Nanobody mutations against a TonB C-terminal domain

The target is a TonB C-terminal domain-containing protein from Rufibacter sp. DG15C, possibly just one domain of it.

Target sequence: MPTQDSTKVYSKEEVDAQAFFAPKKNSKNDLYNLMRFISKEYRFPGAAIRYGLSGDVLLLFTVDKQGNLTDFKVDKPMYPEIEAELIRVVQLTSGQWKPAMKDDKVVNSMFTLPWKFSVR

Starting nanobody, the binder: QVQLQESGGGLVQAGGSLRLSCAASGRTSIIFRMGWFRQAPGKEREFVATIRWGDGKTYYTDSVKGRFTISRDNAKNTVYLQMNSLKPDDTAVYYCAARRFEFIDEIVEELFLYWGQGTQVTVSS

The predicted pose of the binder on its target:
Amino acid sequence: MPTQDSTKVYSKEEVDAQAFFAPKKNSKNDLYNLMRFISKEYRFPGAAIRYGLSGDVLLLFTVDKQGNLTDFKVDKPMYPEIEAELIRVVQLTSGQWKPAMKDDKVVNSMFTLPWKFSVR
Amino acid sequence: QVQLQESGGGLVQAGGSLRLSCAASGRTSIIFRMGWFRQAPGKEREFVATIRWGDGKTYYTDSVKGRFTISRDNAKNTVYLQMNSLKPDDTAVYYCAARRFEFIDEIVEELFLYWGQGTQVTVSS
């Protein structure tokens, strides 16, 4: 009988199926819904436009067993306002995620989102 | 907030050439990548070529490599598709598209949010 720690956050490598953003009942398990949502909702801060900033961001967060998003972290933070807007936009999807699965049970999992931007 | 306008389509004999243009207007500073897609009668829309705005890196679908060249003019916010050695199989509506971000280094149609209305290219035998 597998033991499930209700507080454990599983890595991508530990789960059988990753969590995904599922805004509709029949949403597919892929990244495209999330990527499209971010692409529509993201608003560059004035400084990014003014100075023509570019960068790579790695956003990490937990998708819990209820499909809520918590524990946002940016790996190697560089541009606080740009990164905060990304977090804000991703947080709008909280509650609309299908959780990760391990051994046919929902689990808390870490989600990693790479994101690249370039303002000219 | 970005508008795309294609031009340069038309009727051409097999073996001929055409140059498509796509002018971007509006908030063009937020464009990360522009590209071309095409849809032949009765087929799904497919990727043709794309160019990354920052460094000019290009990608092509296999069937057009060596015949088509994508390029950009930063001053005019315009992307071009030079199509040489055209074949009847290249007949399609060609769409210009742009996207704001990159999440993965793959060409994913769903991430292109801004689209032109398309321009018809017809290659007669």
């Amino acid at each position: 009988m597998p033991t499930q720690d209700s507080t454990k956050v599983y890595s991508k490598e530990e789960v059988d199926a990753q969590a995904f953003f599922a805004p509709k009942k029949n949403s597919k398990n892929d990244l495209y819904n999330l990527m499209r949502f971010i692409s529509k909702e993201y608003r560059f801060p004035g400084a990014a436009i003014r100075y023509g900033l570019s960068g790579d961001v790695l956003l990490l967060f937990t998708v819990d067993k209820q499909g809520n998003l918590t524990d946002f972290k940016v790996d190697k933070p560089m541009y606080p306002e740009i990164e905060a807007e990304l977090i804000r936009v991703v947080q709008l999807t909280s509650g609309q995620w299908k959780p990760a699965m391990k051994d046919d049970k929902v689990v808390n999992s870490m989600f990693t989102l790479p994101w690249k931007f370039s303002v000219r | 907030q970005v508008q795309l306008q294609e031009s340069g389509g038309g009727l051409v004999q097999a073996g001929g050439s055409l140059r498509l243009s796509c002018a971007a207007s509006g908030r063009t500073s937020i464009i990360f990548r522009m590209g071309w897609f095409r849809q032949a009668p009765g087929k799904e829309r497919e990727f043709v070529a794309t160019i990354r705005w920052g460094d000019g890196k290009t990608y092509y679908t296999d069937s057009v490599k060596g015949r088509f060249t994508i390029s950009r003019d930063n001053a005019k916010n315009t992307v071009y598709l030079q199509m040489n050695s055209l074949k009847p199989d290249d007949t399609a509506v060609y769409y210009c598209a742009a996207r704001r971000f990159e999440f993965i280094d793959e060409i994913v149609e769903e991430l292109f949010l801004y689209w032109g209305q398309g321009t018809q290219v017809t290659v007669s035998s």

The target's site spans a helical stretch from L31 to K40, nearby loop residues Y42 and F44, and a strand from L113 to S118 leading to R120. Numbering runs sequentially along each chain rather than by an antibody scheme. All structures and binding outcomes here are computed, not measured. Each round mutates the working design, the best binder so far.

1. Would R to K at position 100 help or hurt the interaction? This CDR3 arginine hydrogen-bonds to the backbone of target S39 and Y42. Prediction: Help. Lysine keeps both bonds and adds contact with target F44, perhaps because its slimmer tip fits better. It enters the working design.

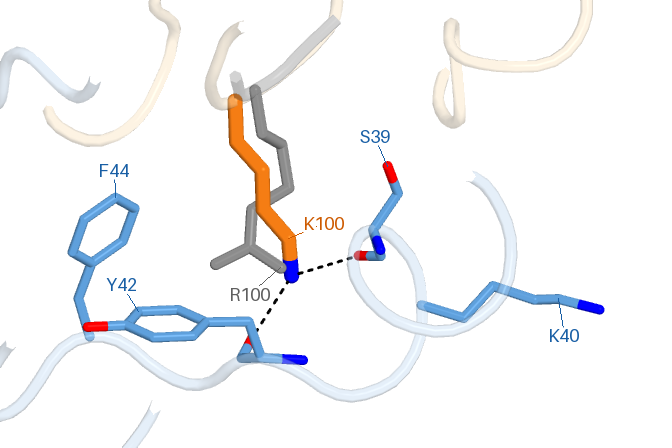
R to K at position 100 near target S39, K40, Y42 and F44, with the old side chain gray, the new one orange and target residues blue. In every panel, a dashed line is a polar contact in that particular model; the description keeps to bonds found in a majority of the models.

2. Does F to I at position 103 strengthen the binder's hold? This CDR3 ring lies against target M35, I38, L113 and W115. Prediction: No, binding gets weaker. Isoleucine misses target L113, and binder F101 loses target F44. The smaller side chain probably underfills this hydrophobic patch.

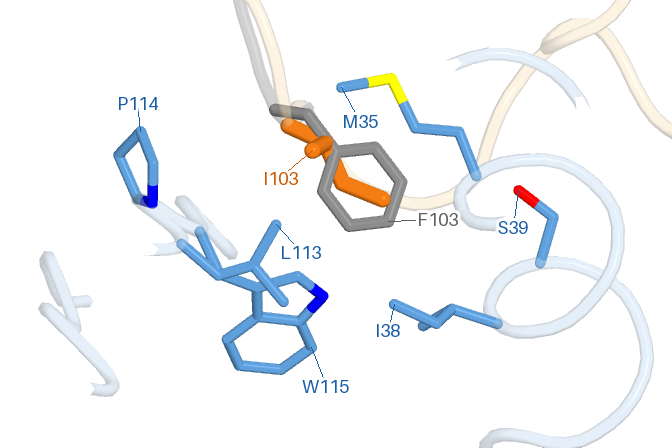
F to I at position 103, with target M35, I38, L113 and W115.

3. Is V to Y at position 108, with L to R at position 113, an upgrade? In CDR3, the valine touches target Y32 and the leucine target S39 and K40. Prediction: No, it's a downgrade. Tyrosine adds a hydrogen bond to target Y32 and binder E110 forms a salt bridge with target R36, but the new arginine only grazes its neighbors and binder I104 loses target M35. The lost packing may outweigh the polar gains.

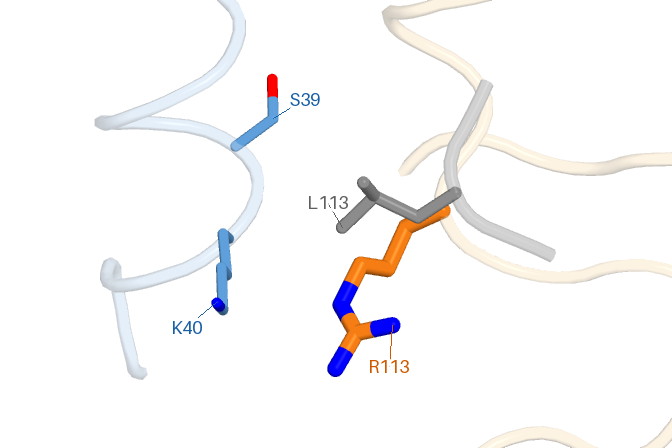
L to R at position 113, with target S39 and K40.

4. How does the binder fare with L to R at position 113 alone? The leucine rests on target S39 and K40. Prediction: It binds more weakly than the working design. Arginine again makes little contact, and its positive charge probably suits target K40 poorly. This mutation could account for the previous round's decline.

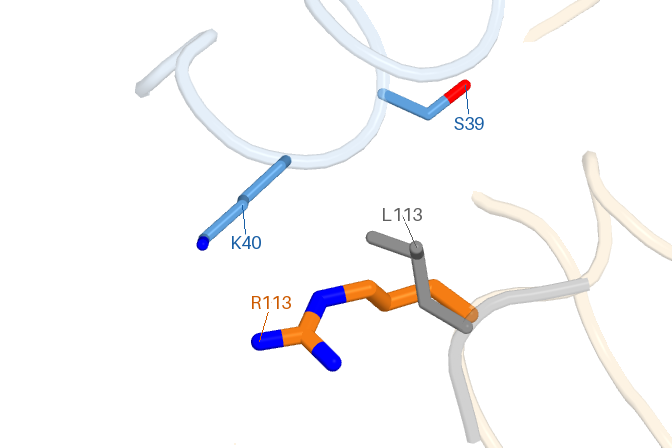
The single mutation L to R at position 113, beside target S39 and K40.

5. Does T to Y at position 28, with F to V at position 101, strengthen, weaken or preserve binding? In CDR1, the threonine's backbone hydrogen-bonds to target R120; in CDR3, the phenylalanine touches target I38, S39, Y42, F44, W115 and F117. Prediction: Weakens it greatly. No reliable bound structure emerges. Shrinking so well-surrounded a ring is the likelier cause, though the mutations are not separated.

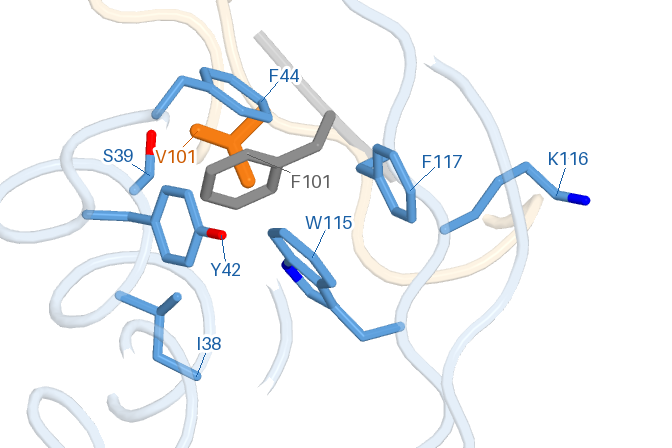
F to V at position 101, with target I38, Y42, F44, W115 and F117.

6. Would I to F at position 104 help or hurt? This CDR3 isoleucine touches only target M35. Prediction: Help. Phenylalanine keeps that contact and reaches target L31 and P114, although binder E110 packs less against target R36. The broader ring probably covers more nonpolar surface. The working design takes this mutation.

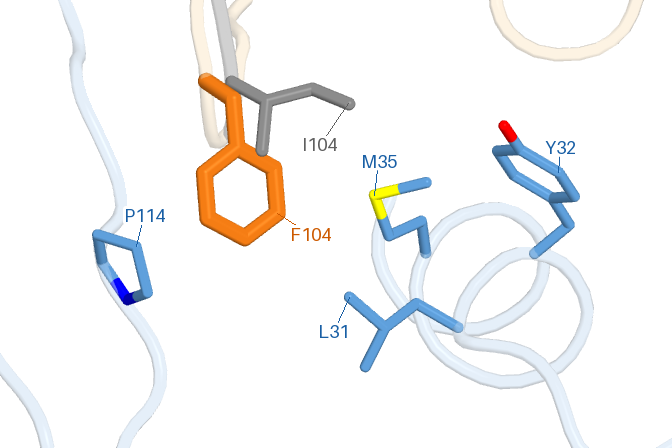
I to F at position 104, with target L31, Y32, M35 and P114.

7. Does V to P at position 108, with E to G at position 110, strengthen the hold? The valine meets target Y32, and the CDR3 glutamate forms a salt bridge with target R36. Prediction: No, binding gets weaker. Neither new residue keeps a stable contact. Binder L111 picks up target Y32, while binder F104 gains a backbone bond to target P114 but loses target M35. Together the mutations may reshape the loop unfavorably.

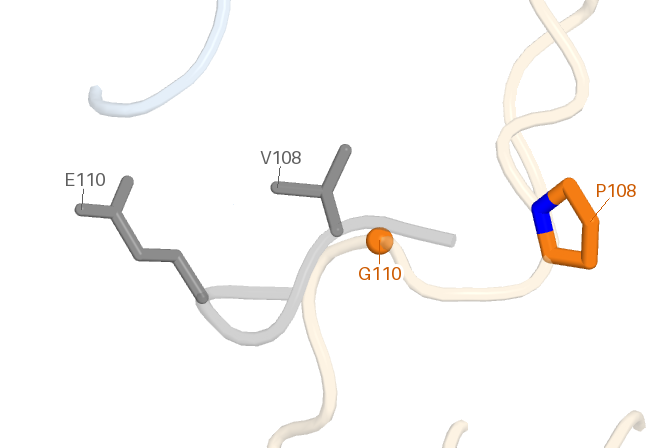
V to P at position 108 and E to G at position 110, with the old binder overlaid on the new pose and no target residue near enough to draw.

8. Is E to Q at position 102, with E to G at position 110, an upgrade? In CDR3, E102 pairs backbone to backbone with target K116, and E110 has its salt bridge to target R36. Prediction: Yes, it's an upgrade. Glutamine preserves the pairing, and glycine's backbone hydrogen-bonds to target R36. The salt bridge appears dispensable, but the contacts don't explain the gain or show which mutation supplies it. Both are carried forward.

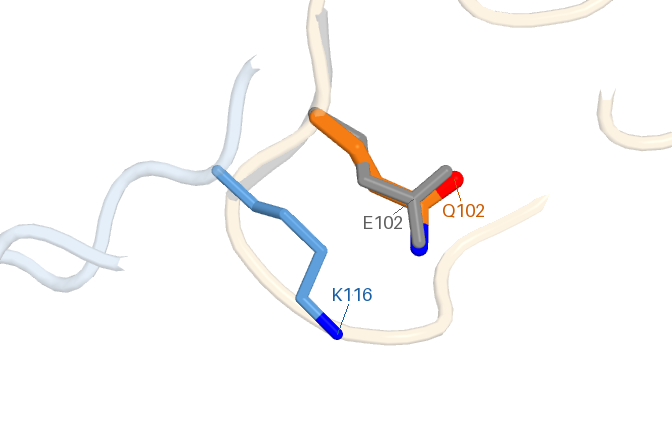
E to Q at position 102, with target K116.

9. How does R to L at position 99 compare with the working design? This CDR3 arginine has no lasting contact with the target. Prediction: It binds about as well. Leucine makes none either, which probably explains the indifference. The working design keeps arginine.

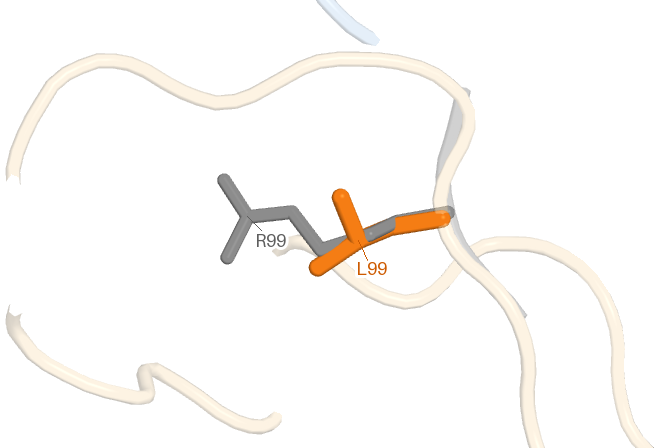
R to L at position 99, with no target residue near enough to draw.

10. Does G to R at position 110, with L to I at position 111, strengthen, weaken or preserve binding? Glycine's backbone bonds to target R36, and the CDR3 leucine lies on target M35 and R36. Prediction: Weakens it sharply. Yet those contacts persist, arginine adds target Y32 and a hydrogen bond to target N33, and binder F104 gains target L113. Contacts don't explain the drop; repulsion from target R36 or strain from isoleucine's branching might.

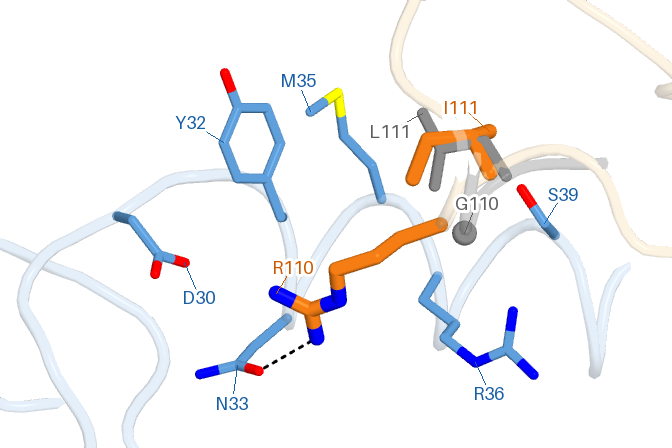
G to R at position 110 and L to I at position 111, with target Y32, N33, M35 and R36.

11. Would F to R at position 104 help or hurt? The ring covers target L31, M35 and P114. Prediction: Hurt, badly. Arginine retains only target P114. A charged group is probably a poor cover for this oily surface.

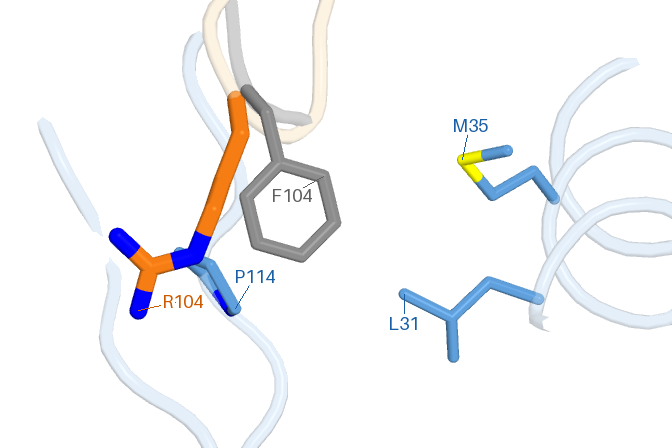
F to R at position 104, with target L31, M35 and P114.

12. Does R to A at position 33, with V to P at position 108, strengthen the hold? The CDR1 arginine has no consistent target contact, and the valine touches target Y32. Prediction: No, binding gets weaker. Alanine makes no contact either, and proline touches target Y32 and M35, but binder G110 loses its bond to target R36. That loss, or a supporting role for the arginine within the binder, may be responsible.

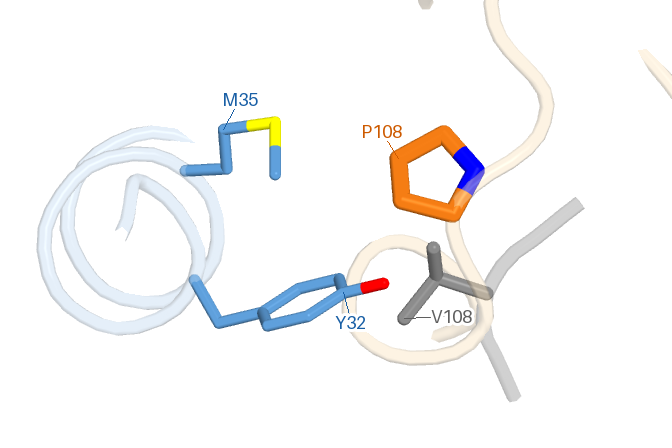
V to P at position 108, with target Y32 and M35.

13. Is F to L at position 32, with F to H at position 101, an upgrade? F32 in CDR1 lies along target K116, F117 and S118, while binder F101 sits among target I38, S39, Y42, F44, W115 and F117. Prediction: No, it's a steep downgrade. The complex cannot be modelled with confidence. Leucine lacks a flat ring and histidine is more polar, so either could spoil the packing.

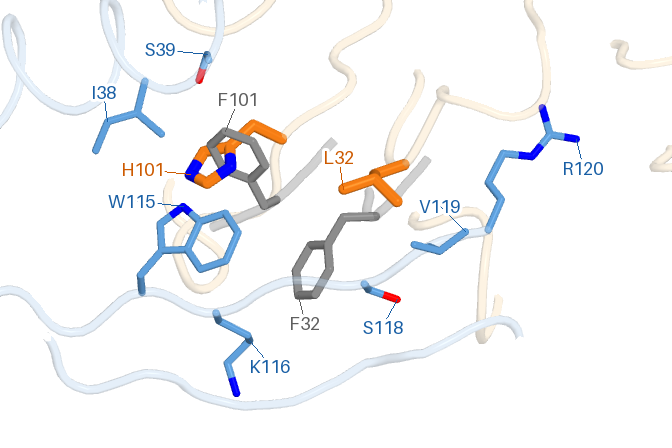
F to L at position 32 and F to H at position 101, with target I38, S39, W115, K116 and S118.

14. How does E to M at position 106 compare with the working design? This CDR3 glutamate just brushes target M35. Prediction: It binds far more weakly. Methionine settles on target M35, while binder F104 trades that residue for target L113. The two may compete for space, though this hardly explains so large a loss.

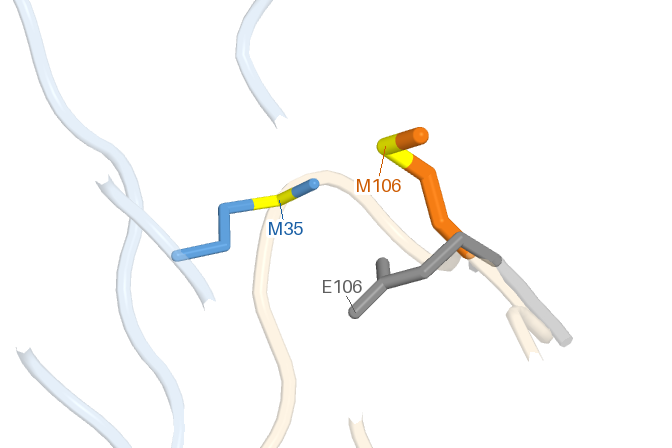
E to M at position 106, with target M35.

15. Does F to D at position 103 strengthen, weaken or preserve binding? The ring contacts target M35, I38, L113 and W115. Prediction: Weakens it severely. No dependable binding pose remains. Aspartate probably both leaves a gap and puts a charge among nonpolar side chains.

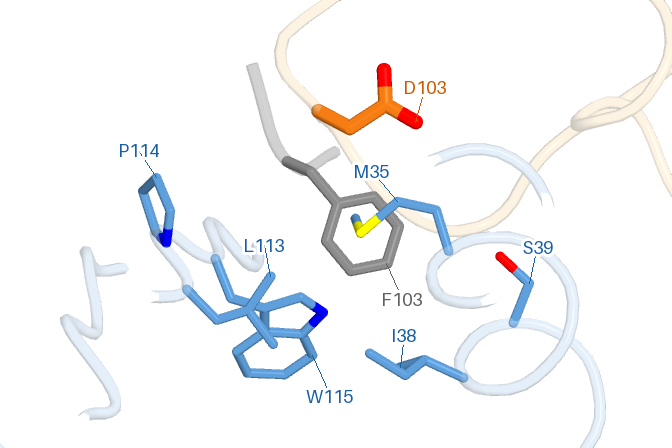
F to D at position 103, with target M35, I38, L113 and W115.

16. Would R to Y at position 27 help or hurt? This CDR1 arginine leans on target I49. Prediction: Hurt. Tyrosine holds no steady contact, perhaps because its rigid ring cannot follow arginine's long, flexible reach.

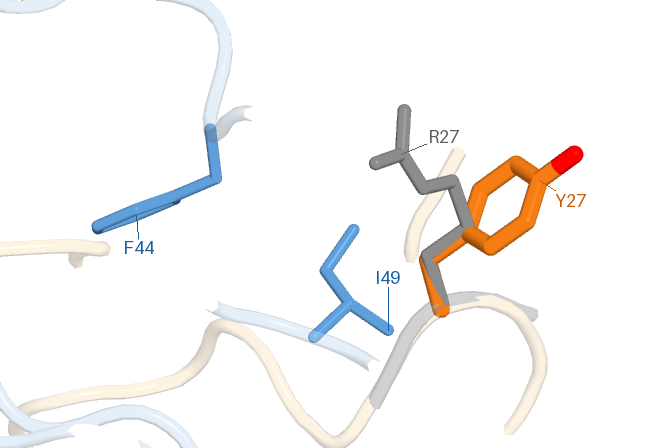
R to Y at position 27, with target F44 and I49.

17. Does R to L at position 99, with V to P at position 108, strengthen the hold? The arginine makes no regular target contact, and the valine meets target Y32. Prediction: No, binding stays roughly where it was. Leucine adds no contact, and proline touches target Y32 and M35. Proline seems tolerable here, which points toward the alanine as the problem in round 12. Neither mutation is kept.

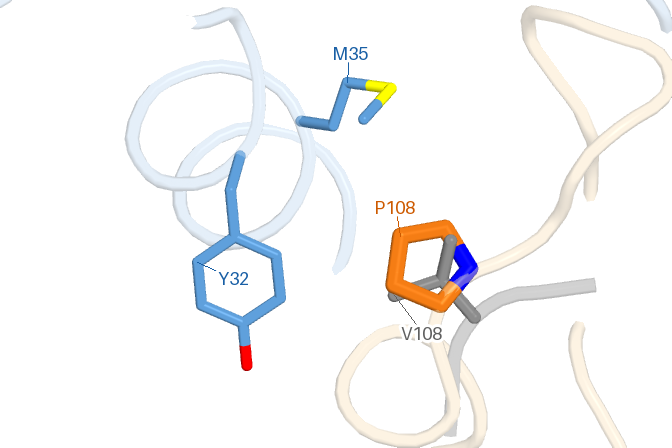
V to P at position 108, beside target Y32 and M35.

18. Is F to Y at position 101 an upgrade? The ring nestles among target I38, S39, Y42, F44, W115 and F117. Prediction: No, it's a major downgrade. One added hydroxyl leaves no trustworthy pose, suggesting a snug pocket with no room or partner for a polar tip.

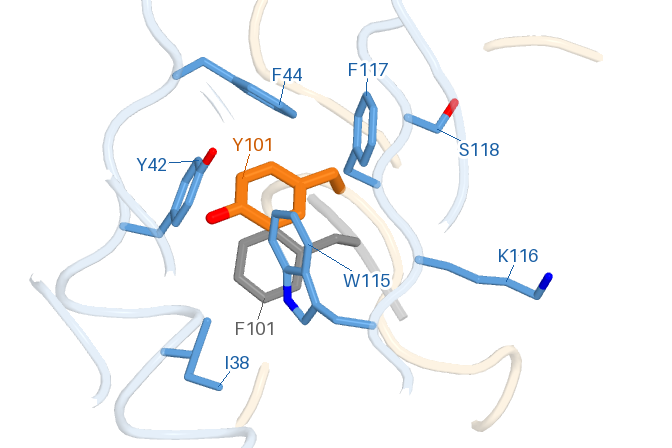
F to Y at position 101, with target I38, Y42, F44, W115 and F117.

The best design overall comes from round 8. It carries R to K at position 100, E to Q at 102, I to F at 104 and E to G at 110. Its interface is modelled confidently, and it is predicted to bind far better than the starting nanobody.

Final sequence: QVQLQESGGGLVQAGGSLRLSCAASGRTSIIFRMGWFRQAPGKEREFVATIRWGDGKTYYTDSVKGRFTISRDNAKNTVYLQMNSLKPDDTAVYYCAARKFQFFDEIVEGLFLYWGQGTQVTVSS

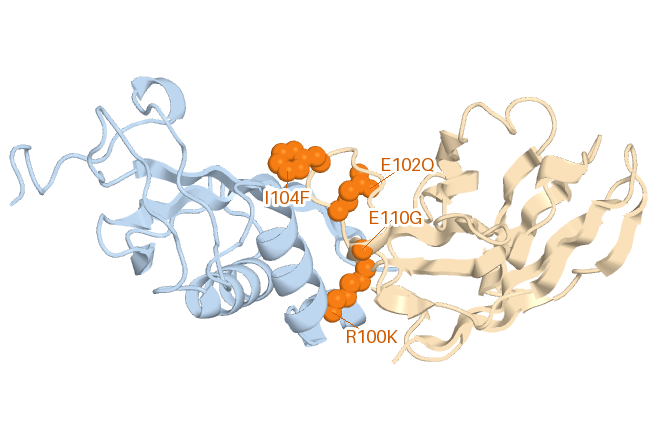
The final complex, with the target pale blue, the binder pale orange and side chains that differ from the start as orange spheres.

What does this target want from a binder? The predictions favor phenylalanines at binder positions 101, 103 and 104, covering the hydrophobic surface between the target's helix and strand. Around them, they favor lysine at 100 for bonding to the target backbone, leucine at 113 against target S39 and K40, and glutamine at 102 together with glycine at 110, both bonding through their backbones. In CDR1, the modelled interface keeps R27 on target I49, F32 along the target strand, and backbone bonds from positions 28 and 29 to target R120.

The predictions disfavor smaller or more polar side chains at binder positions 101 and 103, arginine at 104 or 113, tyrosine at 27, methionine at 106, and arginine at 110 combined with isoleucine at 111. Extra contacts alone do not guarantee stronger predicted binding.